# Fitting a nanobody to a mixed surface on a DUF2531 protein

This site on a bacterial DUF2531 family protein posed a problem of mixed chemistry. Its strands exposed aliphatic and aromatic side chains close to arginine, lysine and aspartate, so a binder had to cover a greasy surface without stranding charges away from water.

Target sequence: MTLLSSLLLTVALTGQASPPTPDPVVNDAVSVCQQFVHVRLGNAVKPDEIRVQPVPKRAGEWLVDGKIKGPEGPLLFACLLRQGERWELLNFSLWAPQPLNSA

Starting nanobody: QLQLVESGGGLVQAGGSLRLSCTASGFVYIPGWFRQGPGKEREFVASINVRSGSTYYADSVKGRFTISRDNAKNTLYLQMNSLKSEDTAVYYCAATPEEIDGPVVFDPLYDYWGKGTRVTVSS

The two are predicted to dock like this:
């Protein structure tokens, strides 16, 4: 009977990978947009519900958006970014949401 | 050829109201309104996600303007209340060939533009 303990160690090491990571470009876009959020609102804010999507038909451009709990209520943010060695912020917006229903 | 047609513009006194409409001649997503005042660059006014119904407004119009859709007619609306002289502009609806989920608030996100409808707010 061969020792199975060494096989288990090998499997454990190979299974050490974190949950699947997003595409590296997605991680970079999130990081860059969050830096601009922190510049505007301070480092204490915690962006949440962050989404990243490529802009259709505009290669290298990315839309990042999310939510923040602001001191006067919830805020939304968005960054339009251009990918490169240094990412560029093309547009940034910060606003309070309005209710979907206001009859 | 895809065409976007705005309607509902006109002359209105300050404090008044107008309702703009936008339709398309073909299948397209029409999430947004923009405007261009005299001597100014075109600016975002409001957008609505076609699927989720989430809305986004420029700070200058928040609380006064309401964006909505009639999905059955594929028609985009902008209800403008408490109008001010600074709301004087040509108003454009704009469309995307693919749905974008989230804040469609930046001019470069839009591929199709209407010819515009003029709104003039007199004092």
């Amino acid at each position: 009977m061969t020792l199975l303990s060494s096989l288990l160690l090998t499997v454990a090491l190979t299974g050490q990978a974190s949950p699947p990571t997003p595409d590296p470009v997605v991680n970079d876009a999130v990081s860059v947009c969050q830096q601009f959020v922190h510049v505007r609102l301070g480092n204490a804010v915690k962006p949440d519900e962050i989404r990243v999507q490529p802009v259709p038909k505009r290669a290298g451009e990315w839309l990042v958006d999310g939510k923040i709990k602001g001191p006067e209520g919830p805020l939304l943010f968005a960054c339009l970014l251009r990918q490169g060695e240094r990412w560029e912020l093309l547009n940034f917006s910060l606003w309070a949401p309005q209710p979907l229903n206001s009859a | 050829q895809l065409q976007l047609v705005e309607s509902g513009g006109g002359l209105v006194q300050a404090g008044g109201s107008l309702r703009l409409s936008c339709t398309a001649s073909g299948f397209v997503y029409i999430p947004g309104w923009f405007r261009q005042g005299p001597g100014k660059e075109r600016e975002f006014v409001a957008s609505i996600n076609v699927r989720s119904g989430s809305t986004y407004y420029a700070d200058s119009v928040k609380g006064r303007f309401t964006i909505s859709r009639d999905n059955a007619k594929n028609t985009l609306y902008l209800q403008m209340n408490s109008l001010k002289s600074e709301d004087t502009a040509v108003y454009y609806c704009a469309a995307t060939p693919e749905e974008i989920d989230g804040p469609v608030v930046f001019d470069p996100l839009y591929d199709y533009w209407g010819k515009g409808t003029r709104v003039t707010v007199s004092s």

All structures, and all gains or losses in binding, were computed rather than measured. Numbering runs sequentially along each chain, without an antibody scheme, and residues belong to the binder unless assigned to the target.

In the starting model, the nanobody's long third binding loop made most of the contacts. Phe106 lay against target Leu63, Ala78, Cys79, Leu80, Asn91, Phe92 and Ser93, all in strands. Pro103 and Val105 met target Trp95, while Asp101 and Asp111 formed salt bridges with target Arg51 and Arg58, respectively. Each variant was built from and compared with the best design so far, called the reference.

## p.Arg51Lys

With p.Arg51Lys, the binder was predicted to be an essentially unchanged partner, and the reference stayed. Neither side chain made steady contact with the target, so this exchange of positive residues probably had little to disturb.

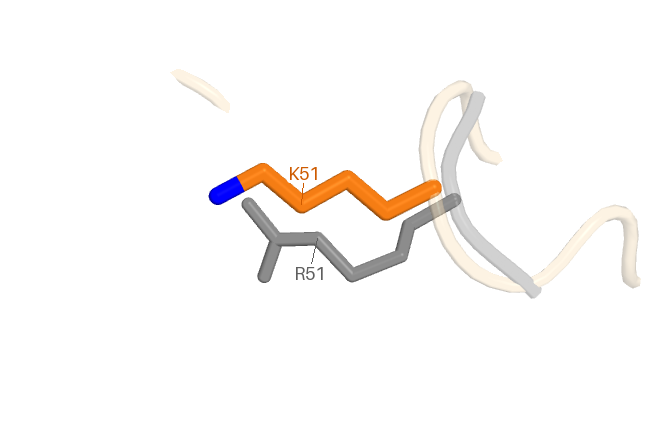
The p.Arg51Lys change, old side chain gray and new orange; target residues, blue in close-ups, are too distant to appear. Each close-up shows one of several predicted models, with close polar atoms joined by dashes; the text counts only contacts that most of the models share.

## p.Pro108Ser

The p.Pro108Ser substitution greatly enhanced predicted affinity and gave the new reference. Serine kept the backbone hydrogen bond to Arg58, in a target loop, but gave up proline's packing against target Leu80. The contacts did not explain the gain; release from proline's ring may have let the backbone settle more comfortably.

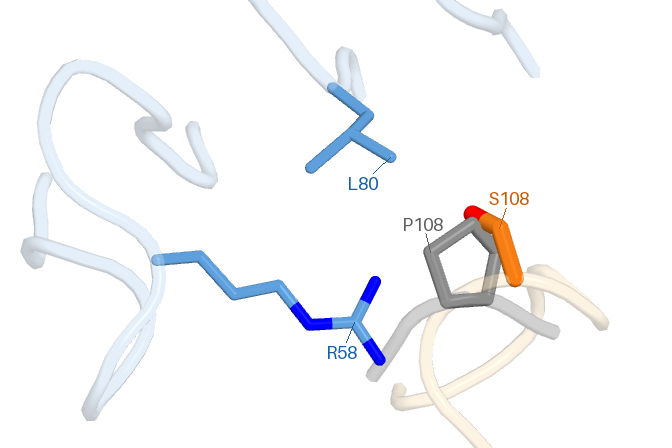
The p.Pro108Ser change beside target Arg58 and Leu80.

## p.Val105Ile/p.Ser108Leu/p.Leu109Phe

The modelled interaction suffered badly with p.Val105Ile/p.Ser108Leu/p.Leu109Phe, and no reliable pose emerged. In the reference, Val105 met target Trp95, Ser108 bonded to target Arg58, and Leu109 rested on target Val55 and Leu80. Enlarging all three may have overcrowded the interface.

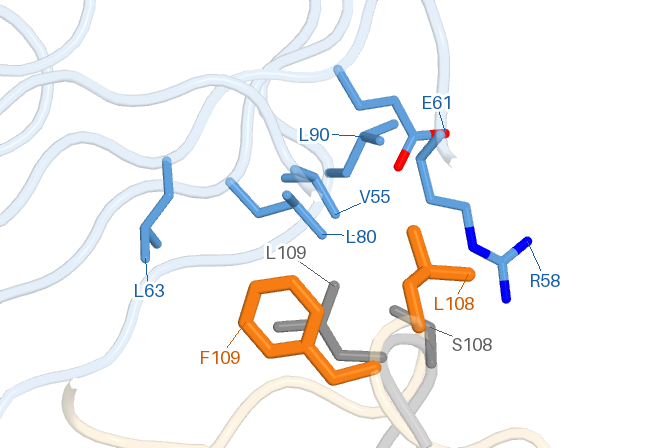
The p.Ser108Leu/p.Leu109Phe changes near target Val55, Arg58, Leu63 and Leu80.

## p.Tyr56Thr/p.Asp101Tyr/p.Gly102Pro

The p.Tyr56Thr/p.Asp101Tyr/p.Gly102Pro combination seemed to diminish computed affinity sharply. Thr56 packed against target Trp95, which tyrosine had only grazed, and Tyr101 added packing on target Arg51 while keeping the backbone bond to target Gln53. Pro102, like glycine, made little contact. Elsewhere, Asp59 lost its hydrogen bond to the backbone of target Ala96, and Glu98 its packing on target Lys57, suggesting that the local gains came with a poorer overall fit.

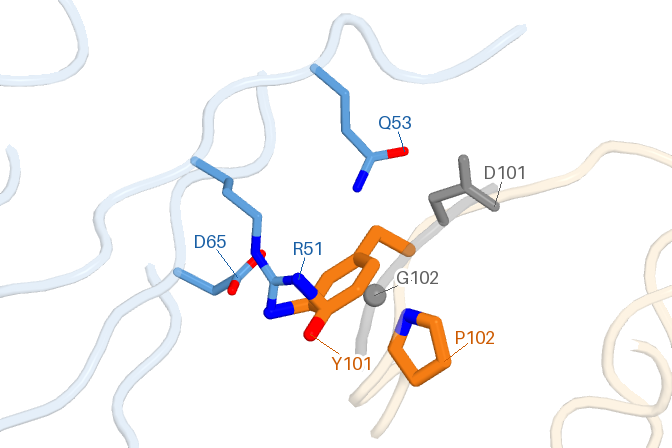
The p.Asp101Tyr/p.Gly102Pro changes with target Arg51, Gln53 and Asp65.

## p.Glu99Val/p.Gly102Asp/p.Phe106Met

Introducing p.Glu99Val/p.Gly102Asp/p.Phe106Met made a far looser predicted partner, whose placement was uncertain. Glu99 and Gly102 had only brushed the target, whereas Phe106 had covered the strand patch. Losing that ring or placing a negative charge near target Asp65 could each have contributed.

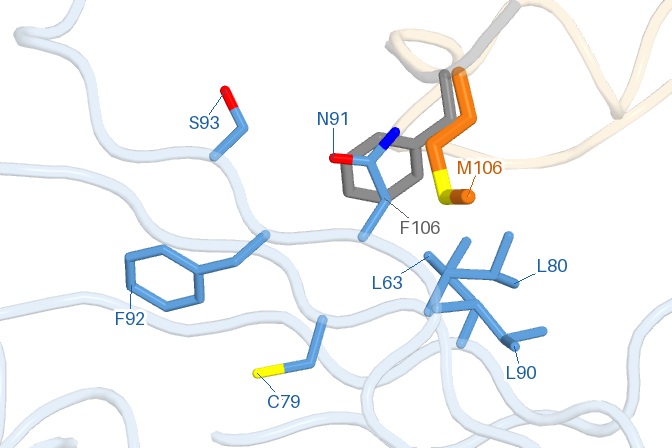
The p.Phe106Met change, laid onto the reference pose, near target Leu63, Leu80 and Phe92.

## p.Gly102Leu

The p.Gly102Leu substitution reduced predicted affinity. Where glycine had skimmed target Arg51, Gln53 and Asp65, leucine packed against these and target Val52, Leu63 and Val64. Glu99 also gained a backbone bond to target Gln53, and Leu109 reached target Leu63. The added contacts did not account for the loss, which may have reflected loop strain or the cost of shielding polar groups from water.

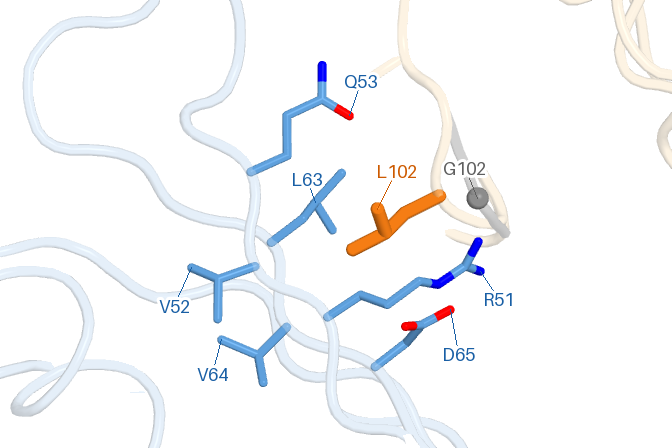
The p.Gly102Leu change against target Arg51, Gln53, Leu63 and Asp65.

## p.Ser108Gly

The modelled interaction suffered with p.Ser108Gly. The backbone bond to target Arg58 survived, and Tyr56 gained packing on target Trp95, so the contacts offered no explanation. Serine perhaps struck a useful balance between proline's rigidity and glycine's freedom.

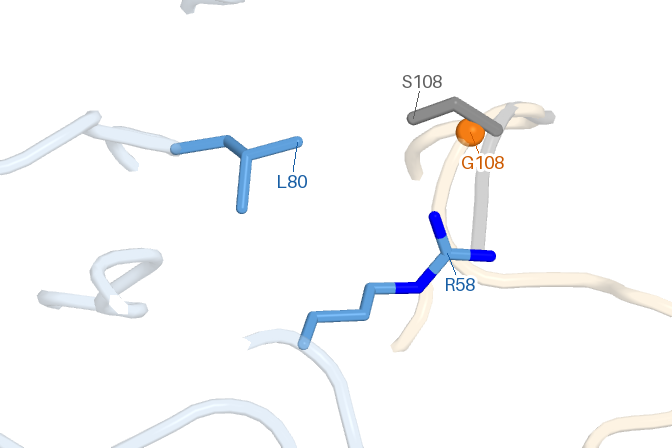
The p.Ser108Gly change beside target Arg58 and Leu80.

## p.Tyr56Leu/p.Asp101Glu/p.Phe106Tyr

Together, p.Tyr56Leu/p.Asp101Glu/p.Phe106Tyr appeared to diminish predicted affinity greatly, leaving no trustworthy pose. Tyr56 had made only glancing contacts, and Asp101 a backbone bond to target Gln53. A hydroxyl at position 106 might have fitted poorly against the largely nonpolar strand patch, but its effect was not isolated.

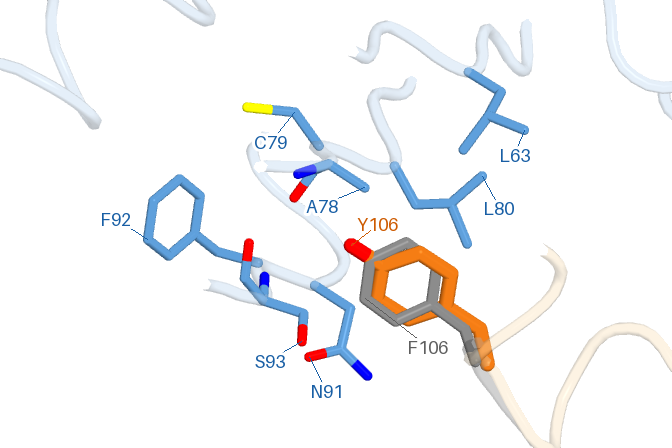
The p.Phe106Tyr change, laid onto the reference pose, near target Leu63, Ala78 and Phe92.

## p.Asp111Asn

With p.Asp111Asn, the target was expected to find the binder a much looser partner. Aspartate had formed a salt bridge with target Arg58; asparagine held no steady contact, and new packing of Tyr56 on target Trp95 did not compensate. Because the two side chains are similar in shape, charge was probably what mattered.

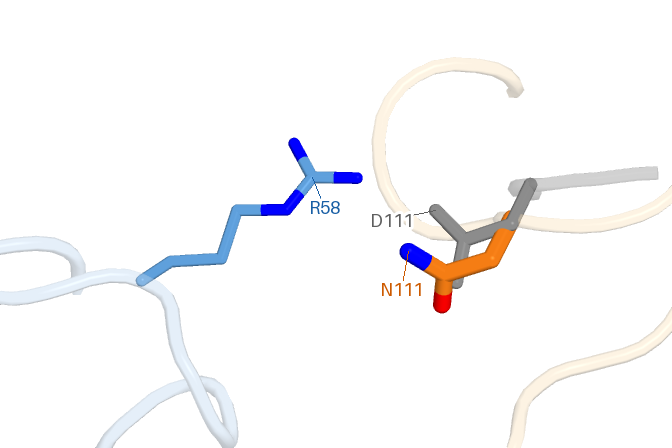
The p.Asp111Asn change with target Arg58.

## p.Phe106Ile

The p.Phe106Ile substitution severely reduced computed affinity, and the binder could not be placed with confidence. This variant isolated the ring that had spanned the strands around target Leu63, Leu80 and Phe92. Isoleucine is also hydrophobic, so the patch apparently needed phenylalanine's reach or flat shape too.

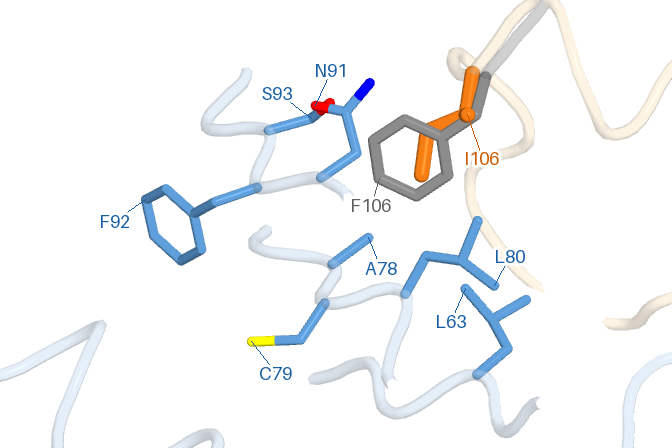
The p.Phe106Ile change among target Leu63, Ala78, Leu80 and Phe92.

## p.Glu99Asp

The predicted interaction was essentially unaffected by p.Glu99Asp, and the reference was kept. Both acids only grazed target Pro56, so shortening the side chain presumably cost little.

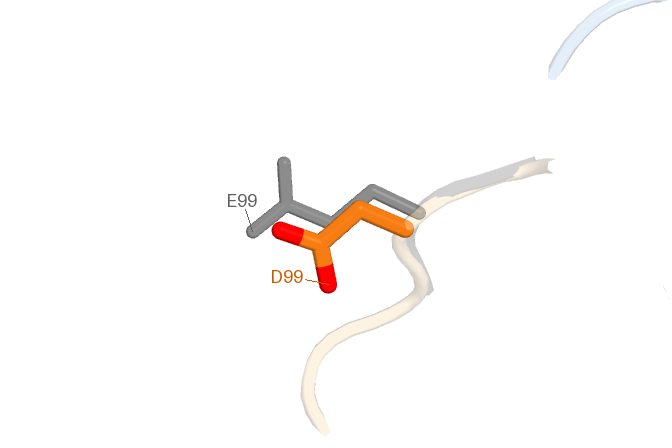
The p.Glu99Asp change, with no target residue near enough to draw.

## p.Glu98Gln/p.Phe106Trp/p.Leu109Arg

The p.Glu98Gln/p.Phe106Trp/p.Leu109Arg combination seemed to diminish modelled affinity steeply and gave no dependable pose. It neutralized the acid paired with target Lys57, enlarged the ring on the strand patch, and put a charge where leucine had met target Val55 and Leu80. Any of these could have been costly.

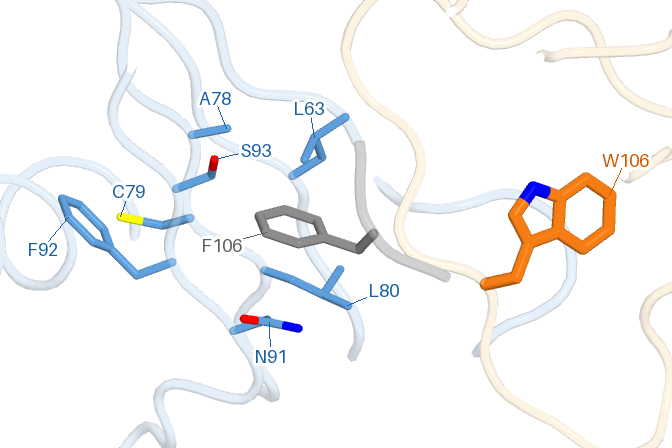
The p.Phe106Trp change, laid onto the reference pose, near target Leu63, Leu80 and Phe92.

## p.Ile30Asn/p.Arg51Lys/p.Asp101Glu

Introducing p.Ile30Asn/p.Arg51Lys/p.Asp101Glu made a tighter predicted partner, and all three changes entered the reference. Glu101 kept the backbone bond to target Gln53 and added a backbone bond, packing and a salt bridge with target Arg51. Leu109 gained contact with target Leu63. Glutamate's longer reach was a plausible cause, since binder positions 30 and 51 had no steady target contact before or after, but no single change could be credited.

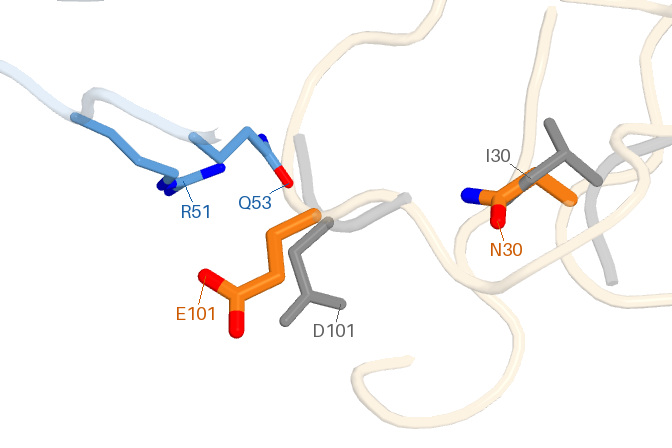
The p.Ile30Asn/p.Asp101Glu changes with target Arg51 and Gln53.

## p.Gly102Tyr/p.Phe106Asn/p.Leu109Phe

The p.Gly102Tyr/p.Phe106Asn/p.Leu109Phe substitutions greatly reduced predicted affinity, leaving the pose unresolved. A small polar amide replaced the ring on the strand patch, while bulk was added near target Arg51 and where Leu109 had met target Val55 and Leu63. Both lost packing and crowding were possible causes.

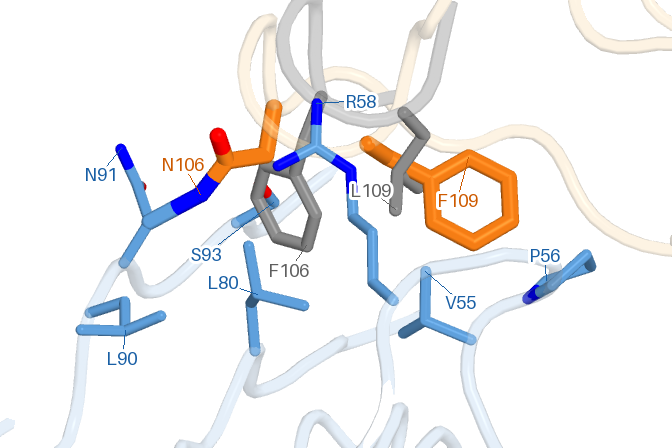
The p.Phe106Asn/p.Leu109Phe changes near target Val55, Leu80 and Asn91.

## p.Gly102Tyr

The modelled interaction suffered heavily with p.Gly102Tyr alone, and no convincing pose remained. Glycine had scarcely touched target Arg51. As with leucine here, the result suggested that glycine's small size or backbone freedom mattered more than direct contact.

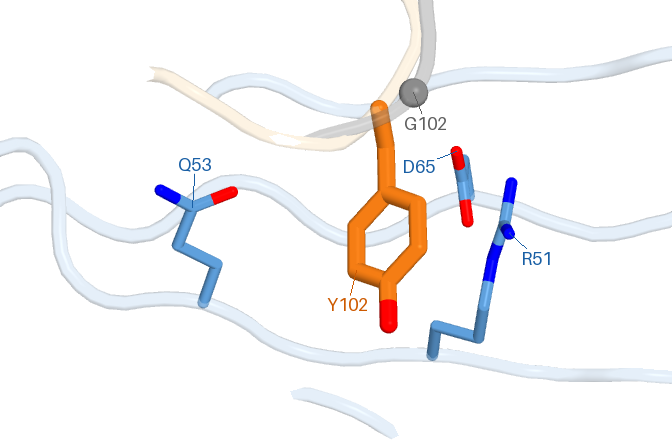
The p.Gly102Tyr change beside target Arg51, Gln53 and Asp65.

## p.Glu98Leu/p.Ile100Tyr/p.Ser108Leu

Combined, p.Glu98Leu/p.Ile100Tyr/p.Ser108Leu appeared to diminish computed affinity drastically, without a reliable placement. Leu98 could not reproduce the salt bridge to target Lys57, and larger residues replaced Ile100 on target Pro56 and Ser108 beside target Arg58. All three faced one target loop and may have jointly spoiled the fit there.

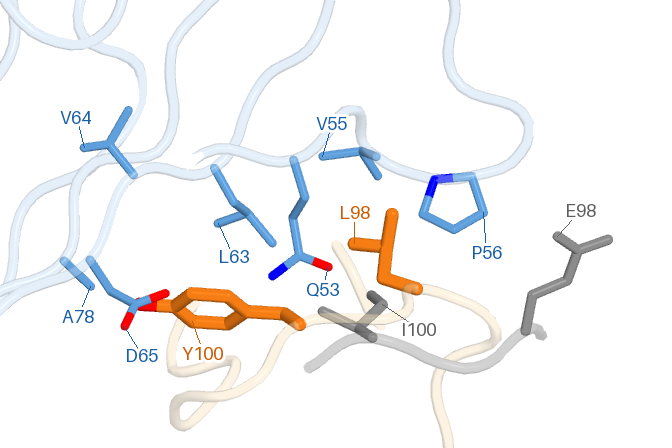
The p.Glu98Leu/p.Ile100Tyr changes, laid onto the reference pose, near target Gln53, Val55 and Pro56.

## p.Glu98Asp/p.Pro103Ala/p.Ser108Gly

With p.Glu98Asp/p.Pro103Ala/p.Ser108Gly, the binder was predicted to be a looser partner. The shorter Asp98 still met target Pro56 but lost target Lys57. Ala103 retained proline's packing and added a backbone bond to target Asp65, while Gly108 kept its bond to target Arg58. Elsewhere, Tyr56 and Pro97 gained contacts, but Glu101 stopped packing on target Arg51. Glycine at 108 had already been unfavorable alone, so the lost salt bridge was only one candidate cause.

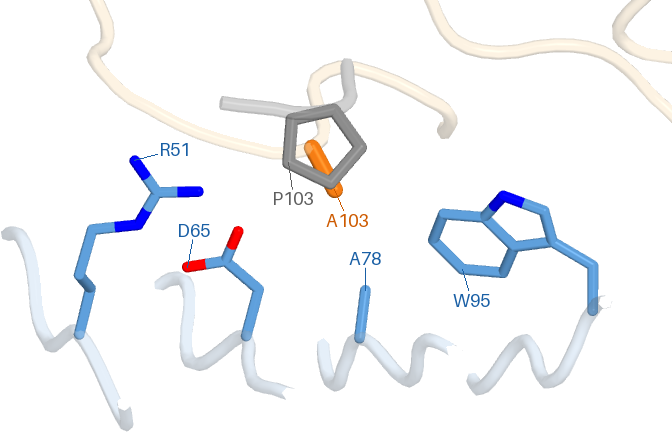
The p.Pro103Ala change with target Arg51, Asp65, Ala78 and Trp95.

## p.Val28Ala/p.Glu99Lys/p.Glu101Asp

The p.Val28Ala/p.Glu99Lys/p.Glu101Asp substitutions were roughly neutral for predicted affinity and were not carried forward. Position 28 still lacked steady contact, and position 99 still brushed target Pro56 despite its reversed charge. Asp101 kept the bond to target Gln53 and packing on target Arg51, but lost the salt bridge and backbone bond to the latter. That cautioned against attributing the earlier gain to glutamate alone.

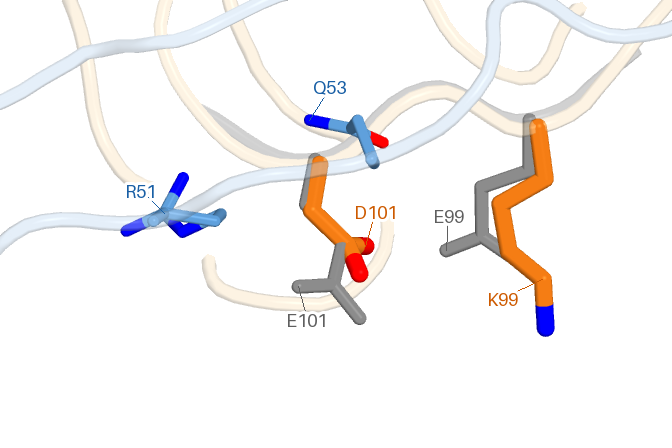
The p.Glu99Lys/p.Glu101Asp changes with target Arg51 and Gln53.

## p.Pro31Met

The modelled interaction benefited from p.Pro31Met, which joined the reference. Neither residue, in the first binding loop, touched the target steadily, so contacts left the gain unexplained. An indirect effect on the binder's own loop packing was possible.

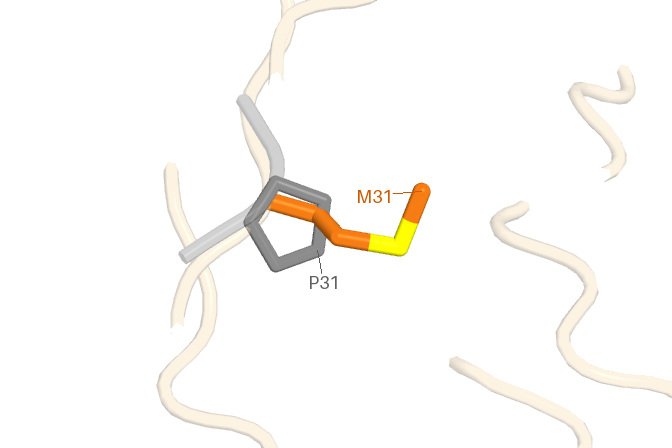
The p.Pro31Met change, with no target residue close enough to show.

## What this target wants from a binder

The best design carried p.Ile30Asn/p.Pro31Met/p.Arg51Lys/p.Asp101Glu/p.Pro108Ser. Its predicted binding was far better than that of the starting nanobody, and its interface was modelled with confidence.

Final sequence: QLQLVESGGGLVQAGGSLRLSCTASGFVYNMGWFRQGPGKEREFVASINVKSGSTYYADSVKGRFTISRDNAKNTLYLQMNSLKSEDTAVYYCAATPEEIEGPVVFDSLYDYWGKGTRVTVSS

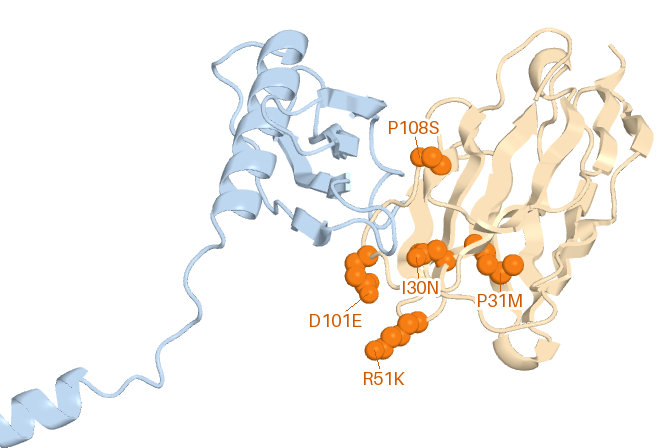
The final complex, target pale blue and binder pale orange, with side chains that differ from the start as orange spheres.

The predictions favored phenylalanine at 106 on the strand patch, flanked by modest nonpolar residues: Pro103 and Val105 on target Trp95, Leu109 on target Val55 and Leu63, and Ile100 on target Pro56. Outside that loop, Tyr56 met target Leu76, while Tyr57, Asp59, Lys62 and Gly63 held the target stretch from Trp95 to Gln98.

Around this core, they favored acids facing the target's basic residues: Glu98 by target Lys57, glutamate or aspartate at 101 by target Arg51, and aspartate at 111. Neutralizing Asp111 was very costly, although of these three acids only Glu98 showed a salt bridge in the final model.

They also favored glycine at 102, serine at 108 and methionine over proline at 31, possibly for reasons of loop shape, while position 99 was tolerant. They argued against replacing Phe106, adding bulk at 102, removing the charge at 111, or enlarging several interface residues at once.